Interviewer: How does a small protein bind a surface where greasy side chains and prolines lie beside positively charged arginines and lysine? That is the problem posed by this site on an antibiotic biosynthesis monooxygenase from Cupriavidus.

The target sequence is: MLAVVAQIKVKPGAEAEFEKVAAELVAASRQEKGCLEYTLWRTAETGLYAFTEKYRDADAVDAHRKSEHFRSIGKAMGAFMDGPPNVLRLSAI

The starting minibinder, 88 residues long, is: MEEVTIEPLGVNVEYDVEKGVALFKLPEDDEDVVDFYKEQIADEFGGAMEIDGNILRSYFFYKENVKEAIEYVKENADLFKEGEEELR

The two are predicted to dock like this:
Amino acid sequence: MLAVVAQIKVKPGAEAEFEKVAAELVAASRQEKGCLEYTLWRTAETGLYAFTEKYRDADAVDAHRKSEHFRSIGKAMGAFMDGPPNVLRLSAI
Amino acid sequence: MEEVTIEPLGVNVEYDVEKGVALFKLPEDDEDVVDFYKEQIADEFGGAMEIDGNILRSYFFYKENVKEAIEYVKENADLFKEGEEELR
Repeated sequence: MLAVVAQIKVKPGAEAEFEKVAAELVAASRQEKGCLEYTLWRTAETGLYAFTEKYRDADAVDAHRKSEHFRSIGKAMGAFMDGPPNVLRLSAI
Repeated sequence: MEEVTIEPLGVNVEYDVEKGVALFKLPEDDEDVVDFYKEQIADEFGGAMEIDGNILRSYFFYKENVKEAIEYVKENADLFKEGEEELR
């Protein structure tokens, strides 16, 4: 079982638009057979968000990042981002 | 940063796989051409893209995307060359 934690800073004023497209990504990702969890979180800092994601295995992570919905919505989210994402890949102990 | 040149296009790429970063430096300072590269790469991989003159600064969600994006441009050099010519 693998997890991903991604932190994303959003451009000031783009928060509502980002949340809308990110919600579409969450919904589509939850339909992936290998995706066990996919959640968007607000942090205490305005415009700073986190995704928490869980997958059965590495093949499931690969399927997610190559999916049409990730590529399409990832492009849309990219327009609202303020700099690069901070992405951690995690293995269960 | 590591570096590679995509010879058919004259594009120099500086990249850092662990940071998820690729900087595509085009041979000419043409905003329409740089934007064309941005659209093709973003359509394929997503991510955050910034244009700085003749440089496309690409920040990917997955570190695998760095080398994959470089290879995508190499494998599709004819597409990029044709798109550049159509913008002139």

Designer: All the structures here, and the effect of every binder substitution, come from computation rather than measurement.

Interviewer: What does glutamate 82 to lysine do?

Designer: Predicted binding is essentially unchanged. This position in the binder's second helix makes no lasting target contact with either charge, so the starting design remains the current lead.

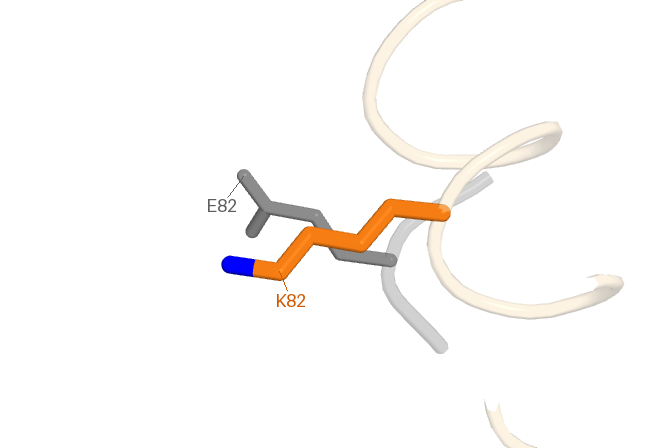
Glutamate 82 to lysine, with the old side chain gray and the new one orange; target residues, blue in close-ups, are too distant to appear. The close-ups each come from a single predicted structure, whose polar contacts are dashed; some don't hold up in repeat predictions, and the text doesn't count them.

Interviewer: And aspartate 43 to isoleucine with phenylalanine 61 to tryptophan?

Designer: The pair ranks worse and is dropped. In the current lead, Asp43 forms a salt bridge with target Lys75, while the loop residue Phe61 nestles among target Phe70, Gly74, Met77, Met81 and Pro85. The variant cannot be placed reliably. Either the lost charge or the bulkier ring could be responsible.

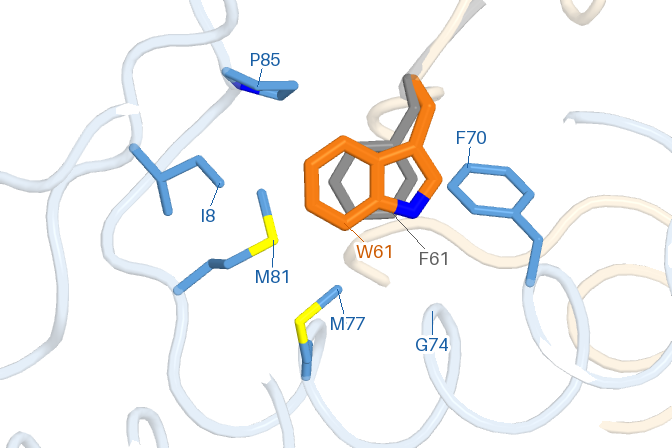
Phenylalanine 61 to tryptophan, with target Phe70, Met77, Met81 and Pro85.

Interviewer: What about alanine 48 to tyrosine?

Designer: It is predicted to be helpful, giving a new lead. From the binder's fourth strand, alanine reaches only target Met81, whereas tyrosine also covers Gly83 and Pro84. Glycine and proline offer good surfaces for a flat ring, which probably explains the gain.

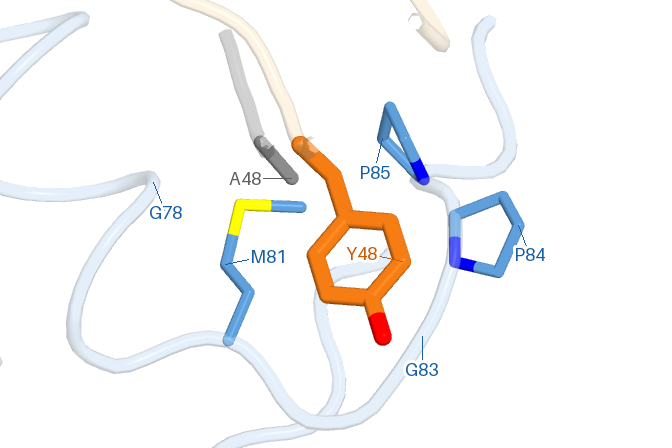
Alanine 48 to tyrosine, beside target Met81, Gly83 and Pro84.

Interviewer: The next round combines glutamate 39 to lysine, tyrosine 62 to arginine and glutamate 68 to serine. How does it fare?

Designer: Predicted binding is sharply reduced, with no dependable arrangement of the partners, so the lead stands. Its Glu39 and Glu68 pair with target Lys75 and Arg65, and its Tyr62 rests against target Arg65, Phe70 and Arg89. Removing acids and adding positive charges here plausibly turns attraction into repulsion.

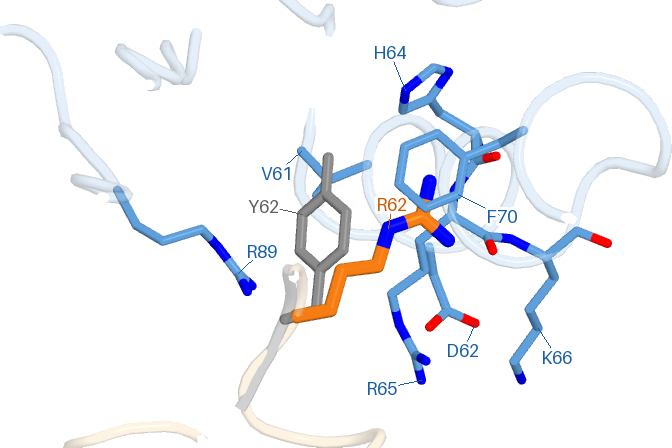
Tyrosine 62 to arginine, overlaid on the earlier design's pose, with target Arg65, Phe70 and Arg89.

Interviewer: What follows from tyrosine 48 to glutamate plus tyrosine 59 to lysine?

Designer: A far poorer predicted binder, which is discarded. Both binder tyrosines lie against target Pro84, from the fourth and fifth strands. The variant has no trustworthy placement, perhaps because flexible, charged side chains are costly to bury against a nonpolar patch.

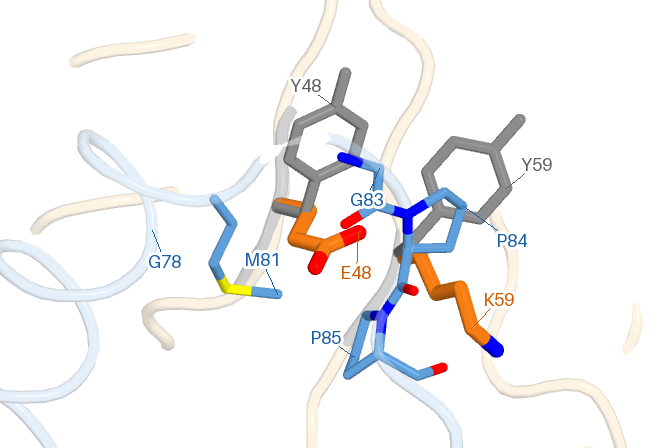
Tyrosine 48 to glutamate and tyrosine 59 to lysine, overlaid on the earlier design's pose, with target Met81 and Pro84.

Interviewer: And valine 34 to leucine with tyrosine 48 to alanine?

Designer: That ranks worse, so neither is kept. Binder position 34 stays off the target, while Ala48 touches target Gly78 and Met81 but gives up Gly83 and Pro84. Since this reverses the earlier gain, the missing ring is the likely cause.

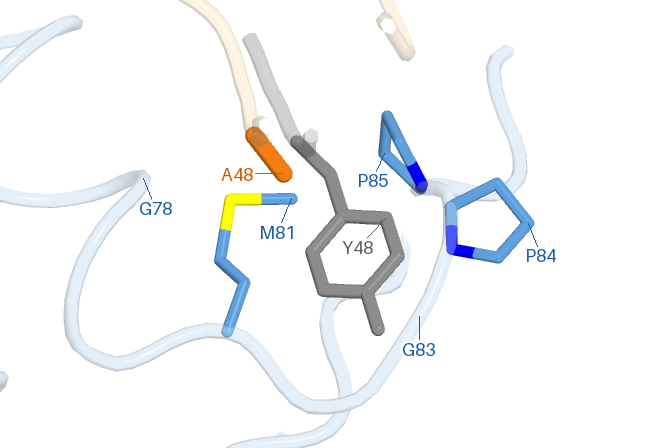
Tyrosine 48 to alanine, with target Gly78, Met81, Gly83 and Pro84.

Interviewer: How about glycine 20 to arginine with glutamate 82 to lysine?

Designer: Predicted binding is improved, and both enter the lead. Glycine made no steady contact, but Arg20 reaches from the binder's third strand to hydrogen-bond with the backbone of target Pro85 and lie against Val87. Binder Glu44 meanwhile loses a backbone hydrogen bond to target Arg71. Lys82 remains off the interface and was neutral alone, so the arginine probably deserves the credit.

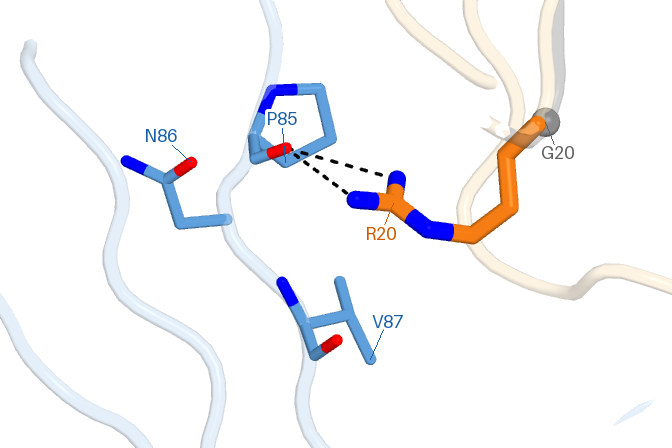
Glycine 20 to arginine, alongside target Pro85, Asn86 and Val87.

Interviewer: What of glutamate 44 to arginine, phenylalanine 61 to leucine and glutamate 64 to histidine?

Designer: This is expected to be a much weaker binder and is set aside. The lead's Glu44 and Glu64 form salt bridges with target Arg71 and Arg89, and its Phe61 sits against target Phe70 and Met81. The variant's placement is uncertain. Lost charge pairing and reduced hydrophobic contact could both contribute.

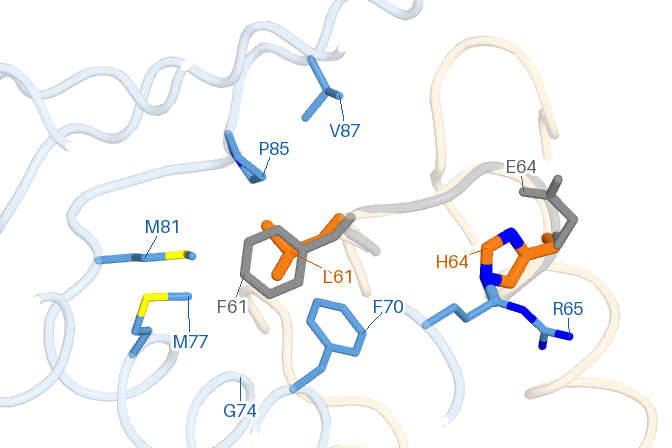
Phenylalanine 61 to leucine and glutamate 64 to histidine, with target Arg65, Phe70 and Met81.

Interviewer: And glutamate 39 to aspartate, tyrosine 62 to phenylalanine and glutamate 68 to aspartate?

Designer: Together they rank better and are carried forward. Binder Phe62 keeps the tyrosine's contacts with target Arg65 and Phe70 and adds Val61 and His64, so losing the hydroxyl may let the ring settle more snugly. The binder's Asp68 still pairs with target Arg65, while its shorter Asp39 only grazes target Lys75. Binder Glu44 regains its backbone hydrogen bond, and binder Asn65 gains a hydrogen bond to target Arg65. No single substitution can be credited.

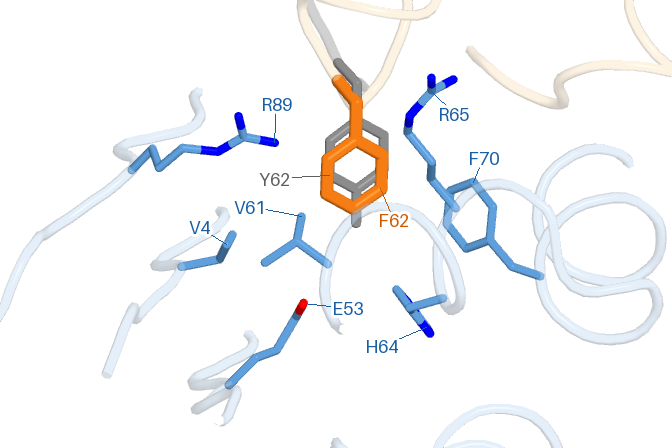
Tyrosine 62 to phenylalanine, among target Val61, His64, Arg65 and Phe70.

Interviewer: What happens with arginine 20 to tyrosine?

Designer: It is predicted to be very harmful, so arginine stays. Tyrosine still touches target Val87, but the hydrogen bond to the Pro85 backbone disappears, as does binder Glu44's backbone bond to target Arg71. Bulk alone seems insufficient; arginine's reach and hydrogen-bond donors probably matter.

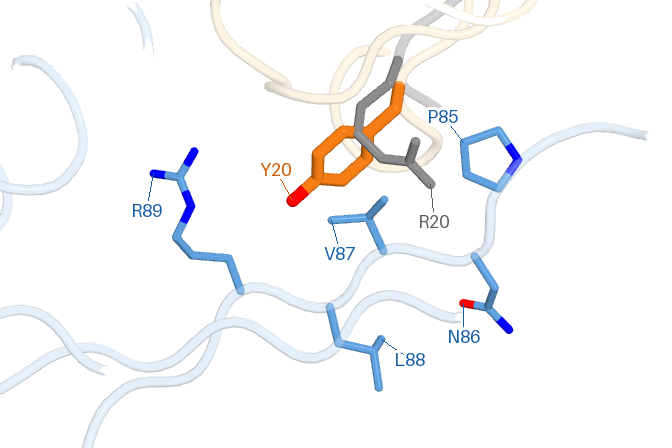
Arginine 20 to tyrosine, with target Pro85, Val87 and Arg89.

Interviewer: And glutamine 40 to lysine with alanine 42 to glycine?

Designer: The result is a better predicted binder and becomes the current lead. Both lie in the binder's first helix. Position 40 has no steady target contact either way, and where Ala42 leaned on target Lys75, glycine merely brushes it and Arg71. Binder Phe61 now reaches target Ile8, which might reflect a small shift, but the local contacts don't explain the gain.

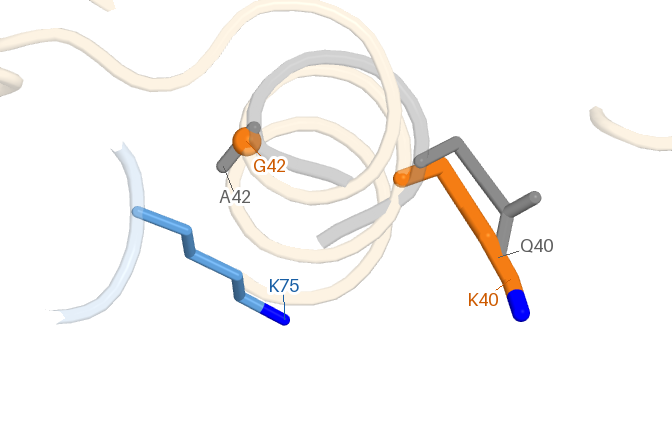
Alanine 42 to glycine and glutamine 40 to lysine, with target Lys75.

Interviewer: What does glutamate 3 to lysine do?

Designer: It is predicted to be harmless, but brings no gain and isn't retained. Neither side chain engages the target from the binder's first strand.

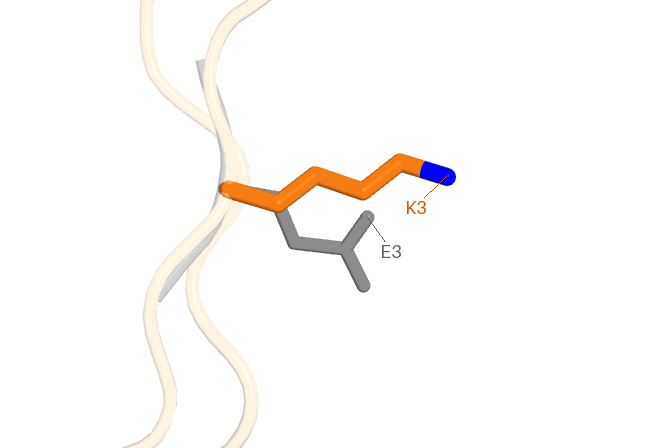
Glutamate 3 to lysine, with no target residue near enough to draw.

Interviewer: And lysine 67 to leucine with leucine 87 to histidine?

Designer: Predicted binding is about the same, and the lead stays. Both positions, in the binder's second helix, lack persistent target contacts before and after.

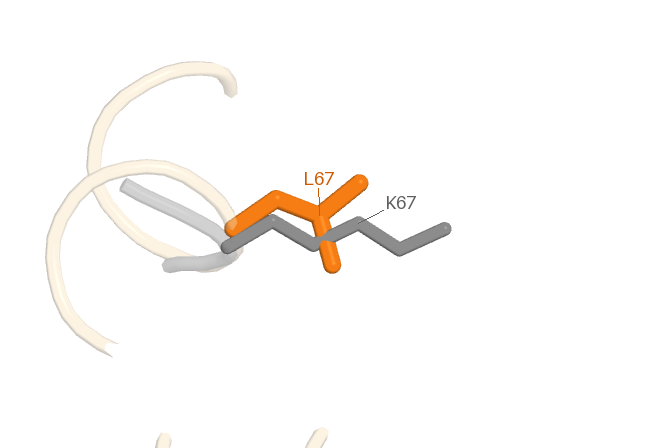
Lysine 67 to leucine, with no target residue within drawing range.

Interviewer: How do glycine 42 to glutamine, glycine 47 to aspartate and tyrosine 48 to serine fare?

Designer: They rank worse and are dropped. Binder Gln42 rests against target Lys75, but Asp47 scarcely meets target Gly74, losing the backbone-to-backbone hydrogen bond that glycine made. Ser48 retains only target Met81 of the ring's contacts. The loop may need glycine's conformational freedom, though losing tyrosine could explain the result by itself.

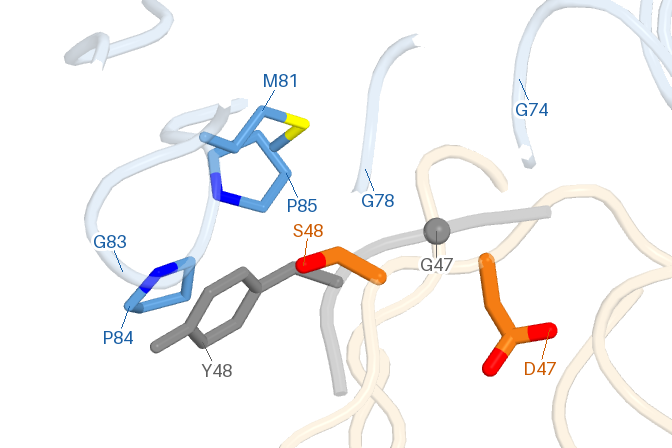
Tyrosine 48 to serine and glycine 47 to aspartate, with target Gly74, Met81 and Pro84.

Interviewer: What about aspartate 39 to leucine with glutamate 44 to alanine?

Designer: Predicted binding is reduced, so both acids stay. In the current lead, Asp39 now holds target Lys75 and Glu44 holds target Arg71, each through a salt bridge and a backbone hydrogen bond. Their nonpolar replacements make only glancing contact, suggesting that this edge depends on polar pairing.

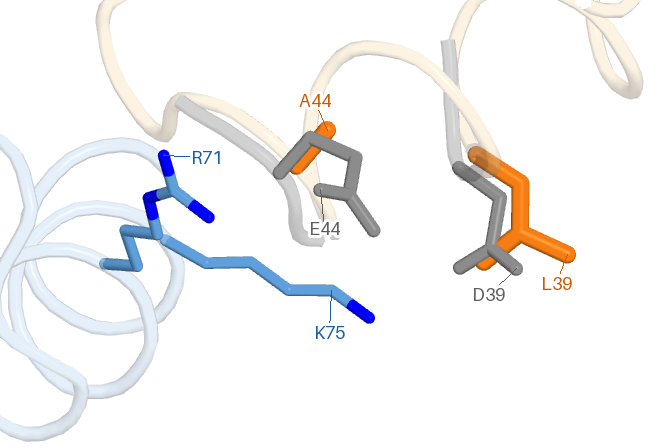
Glutamate 44 to alanine and aspartate 39 to leucine, with target Arg71 and Lys75.

Interviewer: And phenylalanine 61 to leucine with phenylalanine 62 to leucine?

Designer: That round ranks far worse and is not kept. Binder Phe61 contacts target Ile8, Phe70, Met81 and Pro85, while Phe62 contacts target Val61, His64, Arg65 and Phe70. With leucines, no convincing complex emerges. Leucine is also hydrophobic, so ring size or shape probably matters at one or both positions.

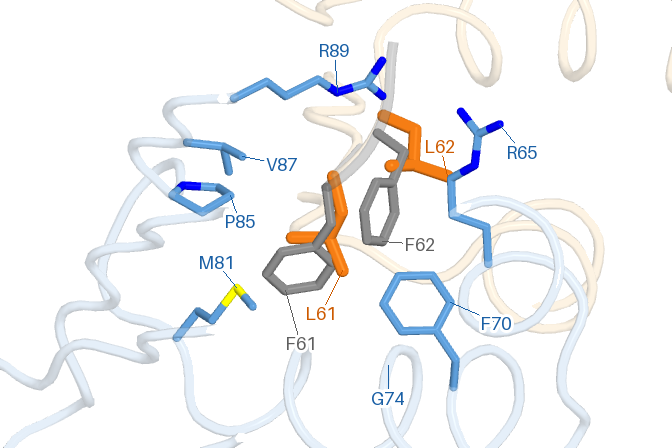
Phenylalanine 61 to leucine and phenylalanine 62 to leucine, with target Arg65, Phe70, Met81 and Pro85.

Interviewer: Which design is best overall?

Designer: The lead that acquired Lys40 and Gly42, which also carries Arg20, Asp39, Tyr48, Phe62, Asp68 and Lys82. It ranks far better than the start, and its interface is predicted with confidence.

Its sequence is: MEEVTIEPLGVNVEYDVEKRVALFKLPEDDEDVVDFYKDKIGDEFGGYMEIDGNILRSYFFFKENVKDAIEYVKENADLFKKGEEELR

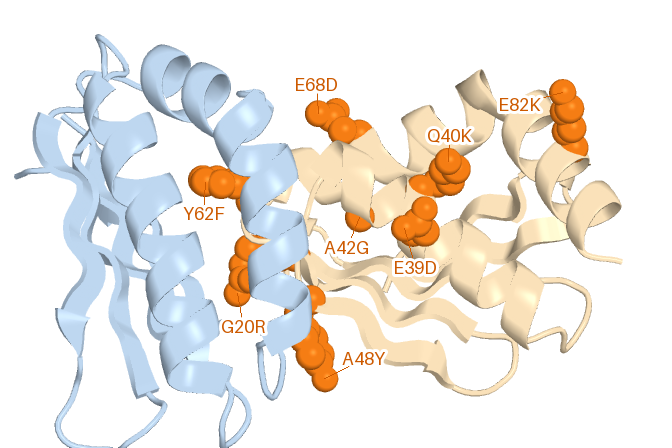
The whole final complex, with the target pale blue, the binder pale orange and side chains that differ from the start as orange spheres.

Interviewer: So what does this target want from a binder?

Designer: The predictions favor an aromatic center bordered by acids. Binder Phe61 and Phe62 cover the surface around target Phe70, while Tyr48 and Tyr59 meet target Pro84. Binder acids at 39 and 43 pair with target Lys75, and those at 44, 64 and 68 with target Arg71, Arg89 and Arg65, respectively. Glycine at binder position 47 supplies a backbone hydrogen bond. Arginine is favored at 20, beside target Val87, although its bond to Pro85 is absent from the final model.

Much of this evidence comes from combined substitutions, so it supports the pattern more firmly than each residue. The predictions argue against shrinking the rings, replacing them with charges, or making the interface acids nonpolar or positive. Changes confined to positions away from the target offer little.